# Fitting an antibody to PF0123

A glutamate sat in a loop at the heart of this site, with basic side chains to one side and a small hydrophobic patch to the other. It belonged to our target, the UPF0146 protein PF0123 from Pyrococcus furiosus.

Target sequence: MEALAELIKRKVPNEGLIIEVGVGFYLKVAKKLKEYGFNVVVVDINQEAVKNAIKERIPGFVDDVFNPNLKIYLKARAIYSIRPNPEIMMALLTLAKKVKVPLYIVPLSGDVPPREMKLINYKGISVYVWEP

Starting antibody Fv: VH: QVQLVQSGAEVKKPGASVKVSCKASGYTFTDFYMHWVRQAPGQGLEWMGRINPDDGNTKYAPRLQDRVTMTRDTSTSTVYMELSSLRSEDTAVYYCARGGEGNGLAYWGQGTTVTVSS VL: DVVMTQSPLSLPVTLGQPASISCKSSQSLLIAGEINVLHWFQQRPGQSPRRLIYKASDRDSGVPDRFSGSGSGTDFTLKISRVEAEDVGVYYCMQSLERPRTFGQGTRLEIK

Here is the predicted structure of the unmutated complex.
Amino acid sequence: MEALAELIKRKVPNEGLIIEVGVGFYLKVAKKLKEYGFNVVVVDINQEAVKNAIKERIPGFVDDVFNPNLKIYLKARAIYSIRPNPEIMMALLTLAKKVKVPLYIVPLSGDVPPREMKLINYKGISVYVWEP
Amino acid sequence: QVQLVQSGAEVKKPGASVKVSCKASGYTFTDFYMHWVRQAPGQGLEWMGRINPDDGNTKYAPRLQDRVTMTRDTSTSTVYMELSSLRSEDTAVYYCARGGEGNGLAYWGQGTTVTVSS
Amino acid sequence: DVVMTQSPLSLPVTLGQPASISCKSSQSLLIAGEINVLHWFQQRPGQSPRRLIYKASDRDSGVPDRFSGSGSGTDFTLKISRVEAEDVGVYYCMQSLERPRTFGQGTRLEIK
Repeated sequence: MEALAELIKRKVPNEGLIIEVGVGFYLKVAKKLKEYGFNVVVVDINQEAVKNAIKERIPGFVDDVFNPNLKIYLKARAIYSIRPNPEIMMALLTLAKKVKVPLYIVPLSGDVPPREMKLINYKGISVYVWEP
Repeated sequence: QVQLVQSGAEVKKPGASVKVSCKASGYTFTDFYMHWVRQAPGQGLEWMGRINPDDGNTKYAPRLQDRVTMTRDTSTSTVYMELSSLRSEDTAVYYCARGGEGNGLAYWGQGTTVTVSS
Repeated sequence: DVVMTQSPLSLPVTLGQPASISCKSSQSLLIAGEINVLHWFQQRPGQSPRRLIYKASDRDSGVPDRFSGSGSGTDFTLKISRVEAEDVGVYYCMQSLERPRTFGQGTRLEIK
């Protein structure tokens, strides 16, 4: 999964703002991007997930991807999400289009992301990408 | 310990080129961008550009775009900055600086003095 | 380009007294409503720059706590609570919002 951080580093201008939506308690990708020099912000509806990220010194917001606070995404260079459920995948694409920011999704096994997203196989992971 | 060791001082004539090296140690070379910053005598700092050592991708300051080239050699953990068509105003100390947490230039080389004179 | 303007450019200070350096940017450096991509560097005479503060207020490891950064958006301040002899040098702010990265002109701190 850390290969996602490498792919984003290759495709996104370095040291910009990157936002993970649906971070949960899995921080390895966000931490790797932070090490690369990006500004990383995490978003989750679960308050405990956000508290955990902040404890690990990663800024975060409790926010609903179905009714997002768009100011969070101001000047973002990419949005990514790891194993979002199908309803969240559609909300992510809607959000990405609205804020005009590239979107990277690693889907759950067997889930098919929206047809507008392009598959990139990178170092053993399947990443779906949408670019404005 | 992160260490950035640069090549030695250079004296060049106008119109020539210079290639400065920066050897990295103490970390995974391909994980971090390398930036170049220069400082003319008695002047401030000017960002020149950066390279991603993983894939060699570069971005340059627009003022220098036509004259600067950055490369790397992963087998020696070394980045290079080449500045062509040298002018007297290119006389400066040239620094490599590693990117990293905080969007900053946390680790700096010792600097390489380049003097351009006729 | 984002223009970074420091004041004062020359700052003579008595040992043990406080010092304050201002940095203003031509654009807001605030991203995601919370993060200011503004950084402070110290360059001692004859040495390479050293980062002191990143993201406006976060002190680097090994930097004395007499150094502090504050501000948001376009207006930022570096403070030294009690100046010591080793603090002599030039201080720069830098923005990392956009390329090219740009620095302030520098503030030369000297002991009176």

Every structure and binding change here came from a computer model, not from measurement. Binder residues carry HC or LC for heavy or light chain, target residues carry no prefix, and numbering is sequential along each chain.

At the outset, that glutamate, E15, met HC H35, HC N103 and LC R101. The heavy chain also covered the helical residues K9 and R10, while the first light-chain loop lay over L17 and F61.

## Trial 1: HC Y33F and HC G99P

We began where HC Y33 touched N14 and hydrogen-bonded to the K9 backbone, and HC G99 grazed E15. Once both were mutated, binding was expected to increase slightly. HC F33 kept only N14, but LC R99 gained a salt bridge to E15, perhaps compensating. This became the parent sequence, the best design so far and the base for further mutations.

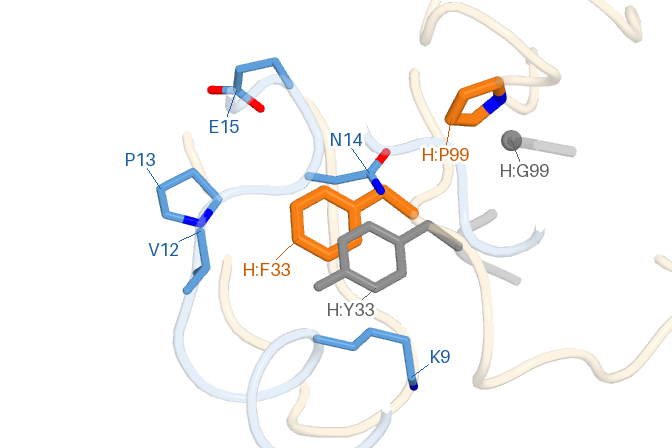
HC Y33F and HC G99P, with old side chains gray, new ones orange, and target residues including K9, N14 and E15 blue. These views use one predicted model apiece and draw its polar contacts as dashes; some don't hold up in repeat predictions, and the text doesn't count them.

## Trial 2: HC F33N, HC G100N, HC G102H and LC I35R

HC F33 rested on N14, both glycines brushed G37, and LC I35 touched P59. By the model's reckoning, the variant bound far more weakly than the parent sequence. No reliable pose emerged, so contacts could not explain why.

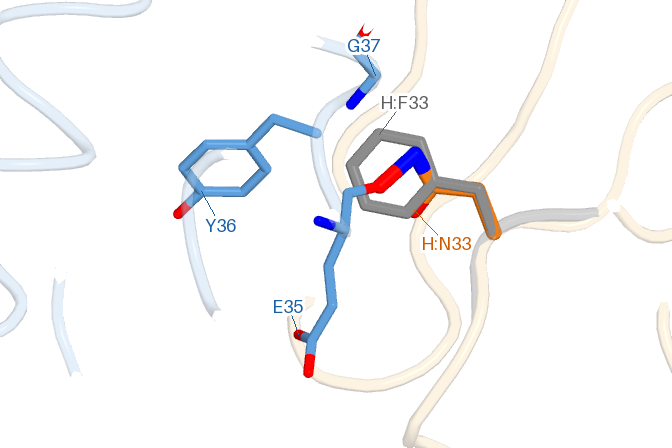
HC F33N near target E35, Y36 and G37, with the old binder overlaid on the new pose.

## Trial 3: LC I31E and LC G33W

LC I31 lay against L17, N39 and K75, while LC G33 skimmed K71. Given these mutations, binding was expected to fall far short of the parent sequence. The binder's placement was uncertain; added charge and bulk together may have disrupted this loop.

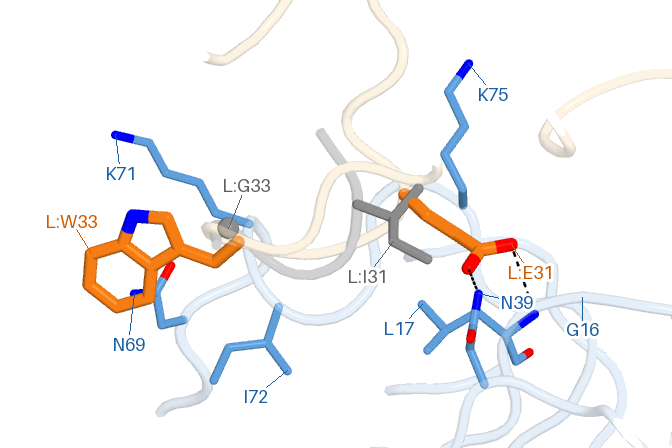
LC I31E and LC G33W near target L17, K71 and K75.

## Trial 4: HC D31N, HC F32G, HC N103P and LC I31M

HC D31 paired with K9, HC F32 covered E35 and Y36, HC N103 bonded to the N14 and E15 backbone, and LC I31 sat on L17. Provided all four mutations were present, the predicted hold tightened, giving a new parent sequence.

The mutated heavy-chain positions shed contacts, though HC P103 stayed on E15. LC M31 spread across G16, L17 and K75, LC A32 reached I72, and the LC L97 backbone bonded to R77. Better light-chain seating may have helped, but no single mutation could be credited.

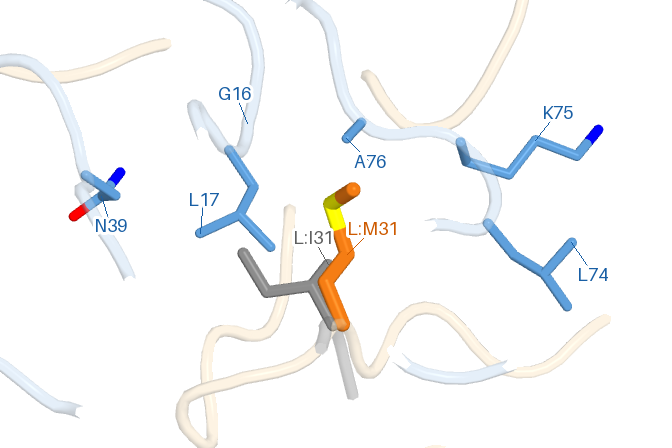
LC I31M beside target G16, L17 and K75.

## Trial 5: HC N31D and LC I35K

HC N31 only grazed K9, as LC I35 did N39. Introducing these charges brought a large decline in predicted binding. LC K35 touched P59, and HC D31 paired with K32 but sat near the acidic E35. That repulsion, and the lost bridge from LC R101 to E15, may have outweighed the gains.

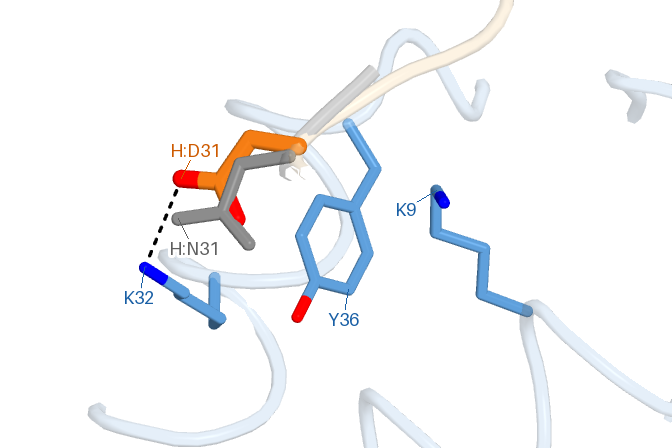
HC N31D near target K9, K32 and Y36, with the old binder overlaid on the new pose.

## Trial 6: HC P103E, HC G104F, LC M31E and LC R101L

HC P103 and LC R101 engaged E15, LC M31 covered L17, and HC G104 had no stable partner. With these mutations, binding was expected to stay about level. The LC R101 salt bridge vanished, but HC F104 packed on E15 and LC E31 hydrogen-bonded to N39, plausibly an even trade. The parent sequence stayed.

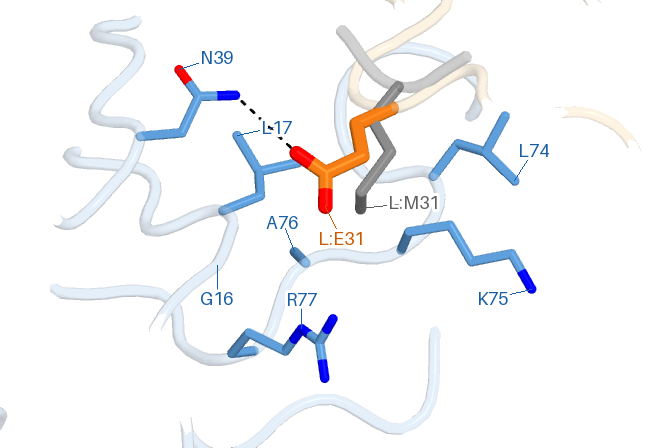
LC M31E beside target L17, N39 and K75.

## Trial 7: HC N31E, HC P103Y, LC A32L and LC E98K

HC N31 brushed K9, HC P103 touched E15, LC A32 nestled against F61 and I72, and LC E98 skimmed K75 and R77. The model judged this variant a far weaker binder. It found no dependable pose, though crowding by the larger side chains was one possible cause.

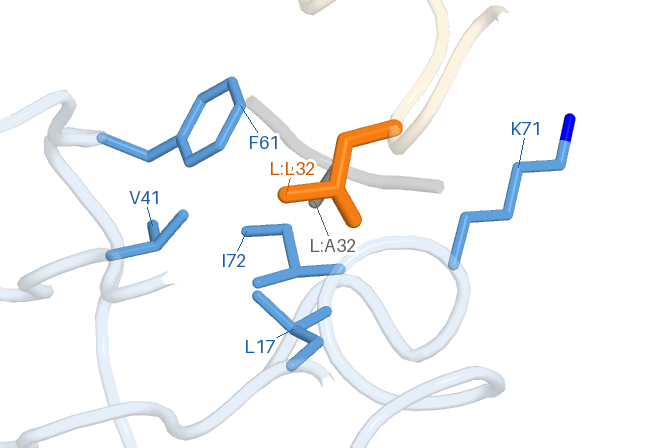
LC A32L near target L17, F61 and I72.

## Trial 8: HC P103E and LC A32S

Here the proline on E15 and the alanine against F61 and I72 both turned polar. The variant was expected to roughly equal the parent sequence, which was retained. HC E103 hydrogen-bonded to N39 and the G16 backbone, and LC S32 to the I72 backbone. Lost light-chain bonds to E15 and R77 probably offset these.

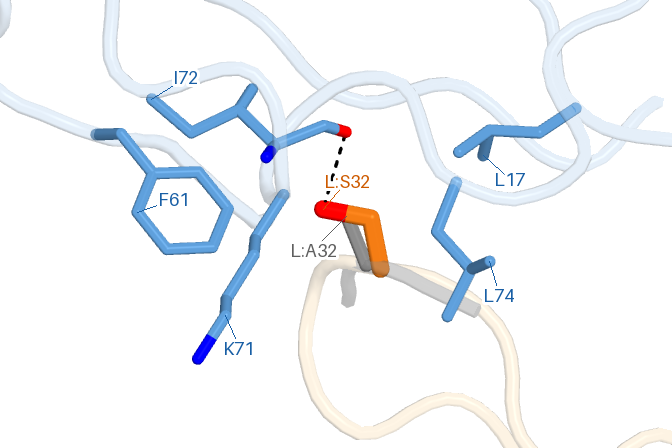
LC A32S beside target F61 and I72.

## Trial 9: HC N52L and HC D55W

HC N52 scarcely reached R10, and HC D55 made no lasting contact. With both mutations present, the modelled grip held about steady. HC L52 met K9 and HC W55 covered K9, R10 and Y122, while HC D54 switched its salt bridge from R10 to K9. Extra packing at this edge apparently bought little, and neither mutation was kept.

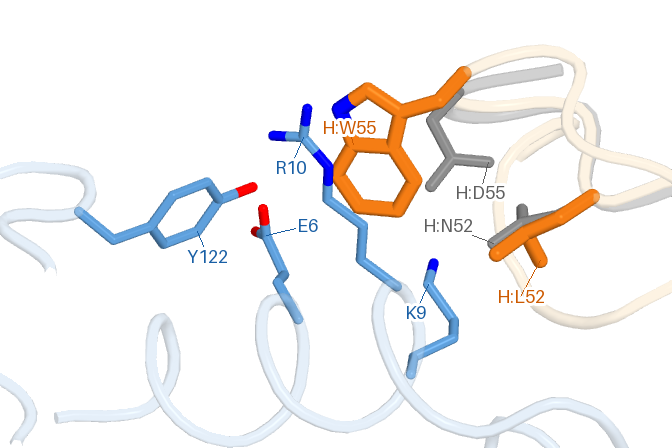
HC D55W and HC N52L near target K9, R10 and Y122, with the old binder overlaid on the new pose.

## Trial 10: HC P103Y and LC R99K

Both old residues faced E15, the proline closely and the arginine faintly. Introducing the pair gave a steep decline in predicted binding. No trustworthy pose remained. Tyrosine at HC 103 had now accompanied two such losses, hinting that its ring did not fit.

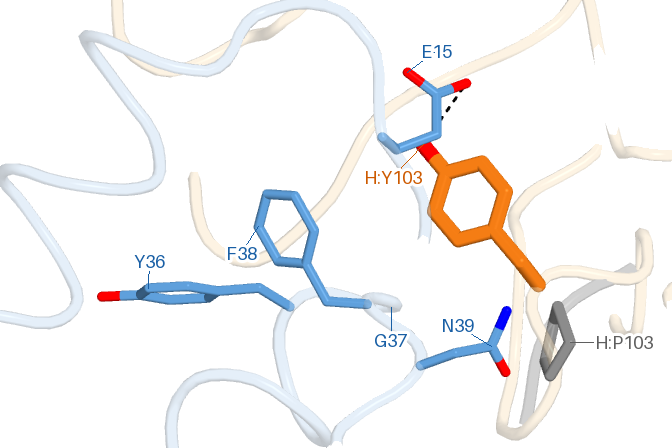
HC P103Y near target E15, G37 and N39, with the old binder overlaid on the new pose.

## Trial 11: HC N31D, HC G32F, HC F33Y and LC M31I

These mutations restored starting residues. Beforehand, HC N31 grazed K9, HC G32 lacked a partner, HC F33 brushed V12, and LC M31 spanned G16, L17 and K75. Once they were reverted, binding was expected to decrease sharply. The pose shifted, with all three heavy-chain residues engaging N14 while LC I31 kept only L17. Losing light-chain contacts, including I72 and R77, likely cost more than was gained.

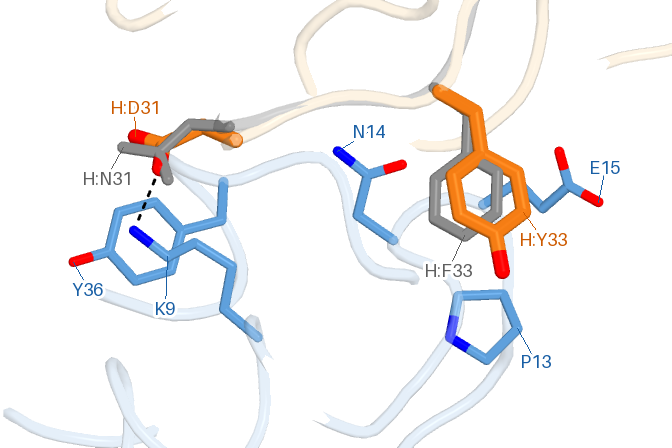
HC F33Y and HC N31D near target K9, N14 and E15, with the old binder overlaid on the new pose.

## Trial 12: HC F33L and LC A32M

HC F33 lightly touched V12, and LC A32 abutted F61 and I72. By the model's reckoning, this was a much weaker binder than the parent sequence. Its pose was unresolved, but methionine, like leucine earlier, may have overfilled the alanine's space.

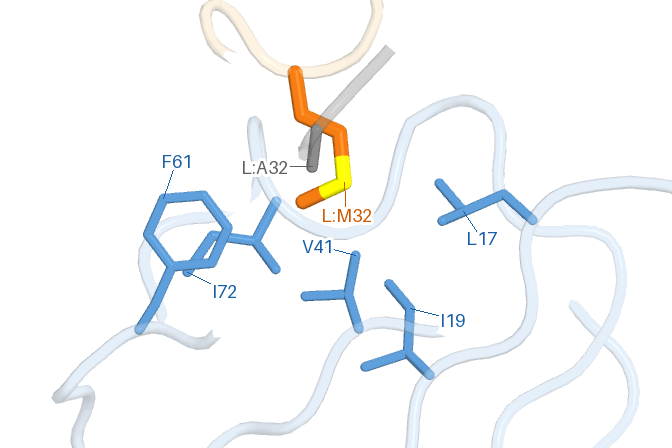
LC A32M near target L17, F61 and I72.

## Trial 13: HC E101G and LC A32S

HC E101 had no consistent contact, while LC A32 sat against F61 and I72. Given these mutations, binding was expected to fall short of the parent sequence. LC S32 again bonded to the I72 backbone, but links to R10 and R77 disappeared. Since serine had been tolerated in trial 8, suspicion fell on glycine loosening the third heavy-chain loop.

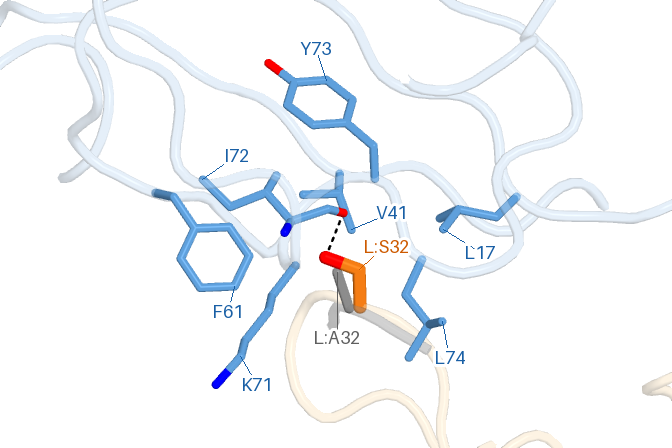
LC A32S beside target F61, I72 and L74.

## Trial 14: HC F33Y and HC P103Q

HC F33 just reached V12, and HC P103 leaned on E15. With both replaced, the predicted hold tightened, and this became the parent sequence.

HC Y33 bonded to the K9 backbone and packed against K9, N14 and F38. HC Q103 kept the E15 contact and hydrogen-bonded to N39 and the G16 backbone, while LC S96 added a backbone bond to G16. Glutamine plausibly offered the reach of glutamate without placing a negative charge beside E15.

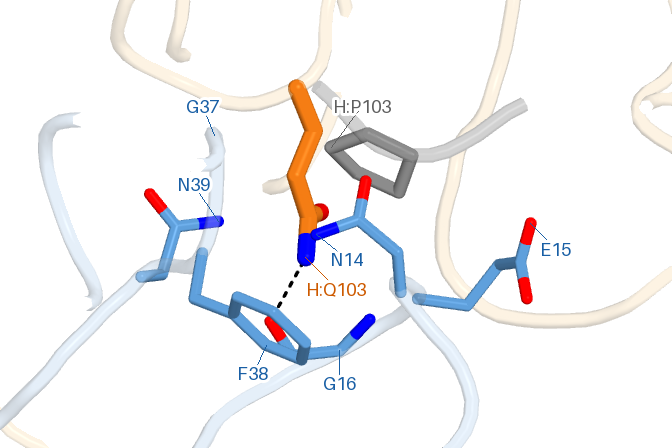
HC P103Q beside target E15, G16 and N39.

## Trial 15: LC L30E and LC R99L

LC L30 had no regular partner, whereas LC R99 lay on P13 and formed a salt bridge with E15. Introducing these mutations lowered predicted binding. LC E30 hardly reached K75, and HC Y33 let go of K9. LC L99 still touched E15 but could not pair with its charge, a loss that a new bridge from HC R50 apparently did not repay.

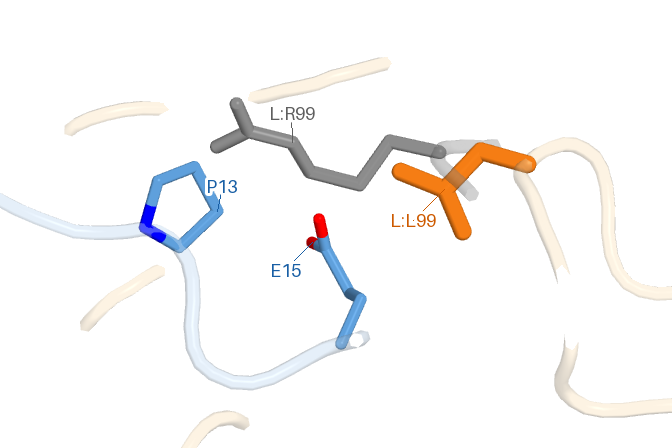
LC R99L beside target P13 and E15.

## Trial 16: HC Y33F and LC L30E

This trial removed the HC Y33 hydroxyl, which bonded to the K9 backbone, and again mutated the unengaged LC L30. Binding was expected to stay roughly level, and the parent sequence stood. HC F33 still covered K9, N14 and F38, and LC E30 found no partner. The ring seemed to matter more than its hydroxyl, and LC R99L now looked the likelier cause of the previous decline.

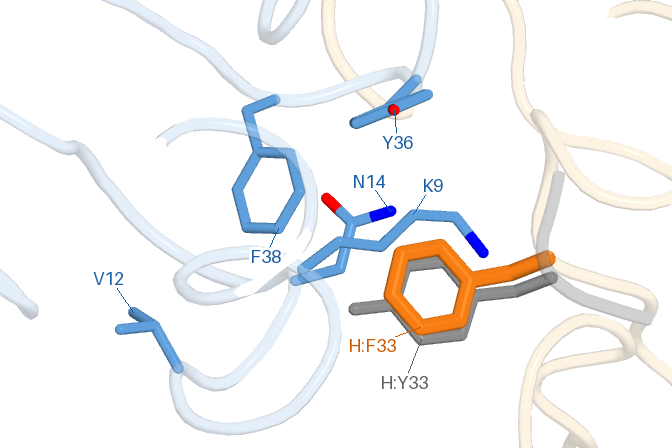
HC Y33F beside target K9, N14 and F38.

## Trial 17: HC N31R and HC G32Q

HC N31 hydrogen-bonded to E35 and touched Y36, while HC G32 grazed K9. The model rated the variant weaker than the parent sequence. HC R31 formed salt bridges with E2 and E35, and HC Q32 bonded to the E35 backbone. Yet the arginine also approached K32, and that repulsion may have eroded the benefit.

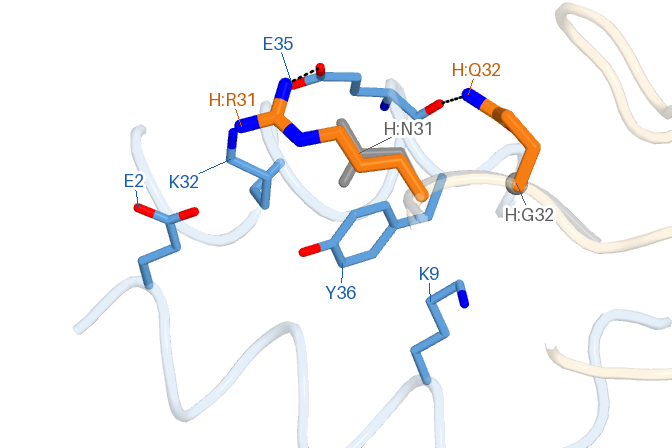
HC N31R and HC G32Q near target E2, K32 and E35.

## Trial 18: HC Q103P and LC L30E

HC Q103 linked E15, G16 and N39, while LC L30 held nothing steadily. Given this pair, binding was expected to fall far below the parent sequence. The LC E30 backbone bonded to K75, but HC P103 merely touched N39, and light-chain packing on G16 and F61 was lost. As LC L30E had been tolerated in trial 16, the missing glutamine hydrogen bonds were the likelier cause.

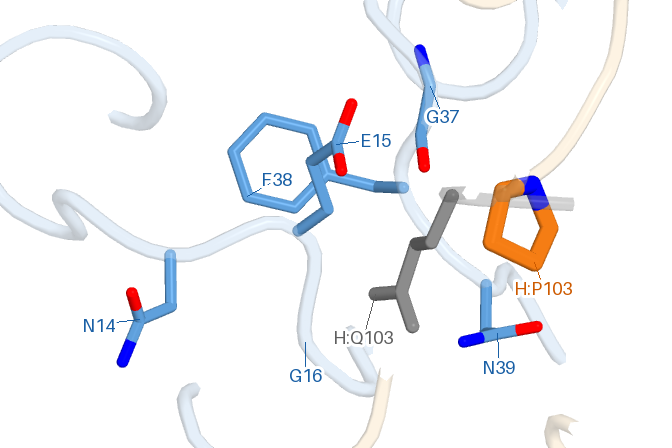
HC Q103P beside target E15, G16 and N39.

## Trial 19: HC Y33M, HC N52W, HC D54Y and HC Q103Y

HC Y33 and HC N52 bonded to K9, HC D54 paired with R10, and HC Q103 held G16 and N39. With all four mutations present, the predicted hold loosened greatly. No credible pose was found; trading so many polar contacts for bulk probably spoiled the fit.

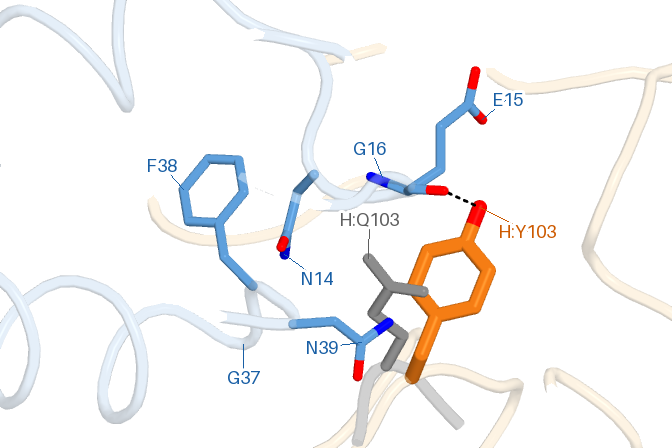
HC Q103Y near target E15, G16 and N39.

## What this target asked of a binder

The best design came from trial 14 and was predicted to bind far better than the start. It carried HC D31N, HC F32G, HC G99P, HC N103Q and LC I31M.

Final sequence: VH: QVQLVQSGAEVKKPGASVKVSCKASGYTFTNGYMHWVRQAPGQGLEWMGRINPDDGNTKYAPRLQDRVTMTRDTSTSTVYMELSSLRSEDTAVYYCARPGEGQGLAYWGQGTTVTVSS VL: DVVMTQSPLSLPVTLGQPASISCKSSQSLLMAGEINVLHWFQQRPGQSPRRLIYKASDRDSGVPDRFSGSGSGTDFTLKISRVEAEDVGVYYCMQSLERPRTFGQGTRLEIK

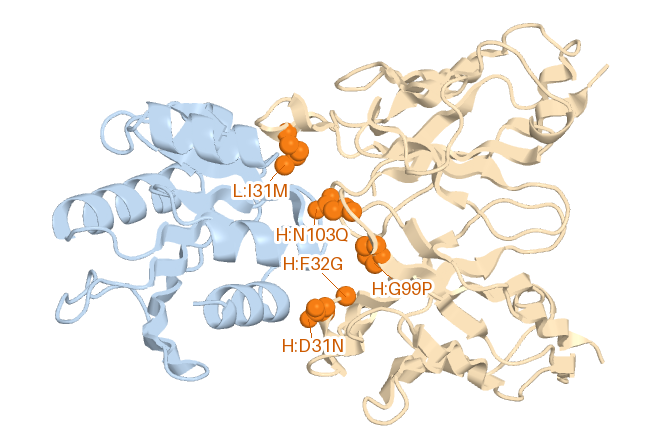
The final complex, with the target pale blue, the binder pale orange, and side chains differing from the start as orange spheres.

The predictions favored surrounding the E15 loop, with glutamine at HC 103 bonding to G16 and N39, and arginines at LC 99 and LC 101 meeting the charge, although the latter was replaceable in one combination. On the hydrophobic patch they favored flexible methionine at LC 31 and a small residue at LC 32. Toward the helices they favored an aromatic ring at HC 33 and, beside glycine at HC 32, neutral asparagine at HC 31, where the target mixed both charges.

The things to avoid were tyrosine at HC 103, bulk at LC 32, charge at HC 31, and loss of the HC 33 ring or the LC 99 arginine. Because every trial combined mutations, each of these preferences remained an inference.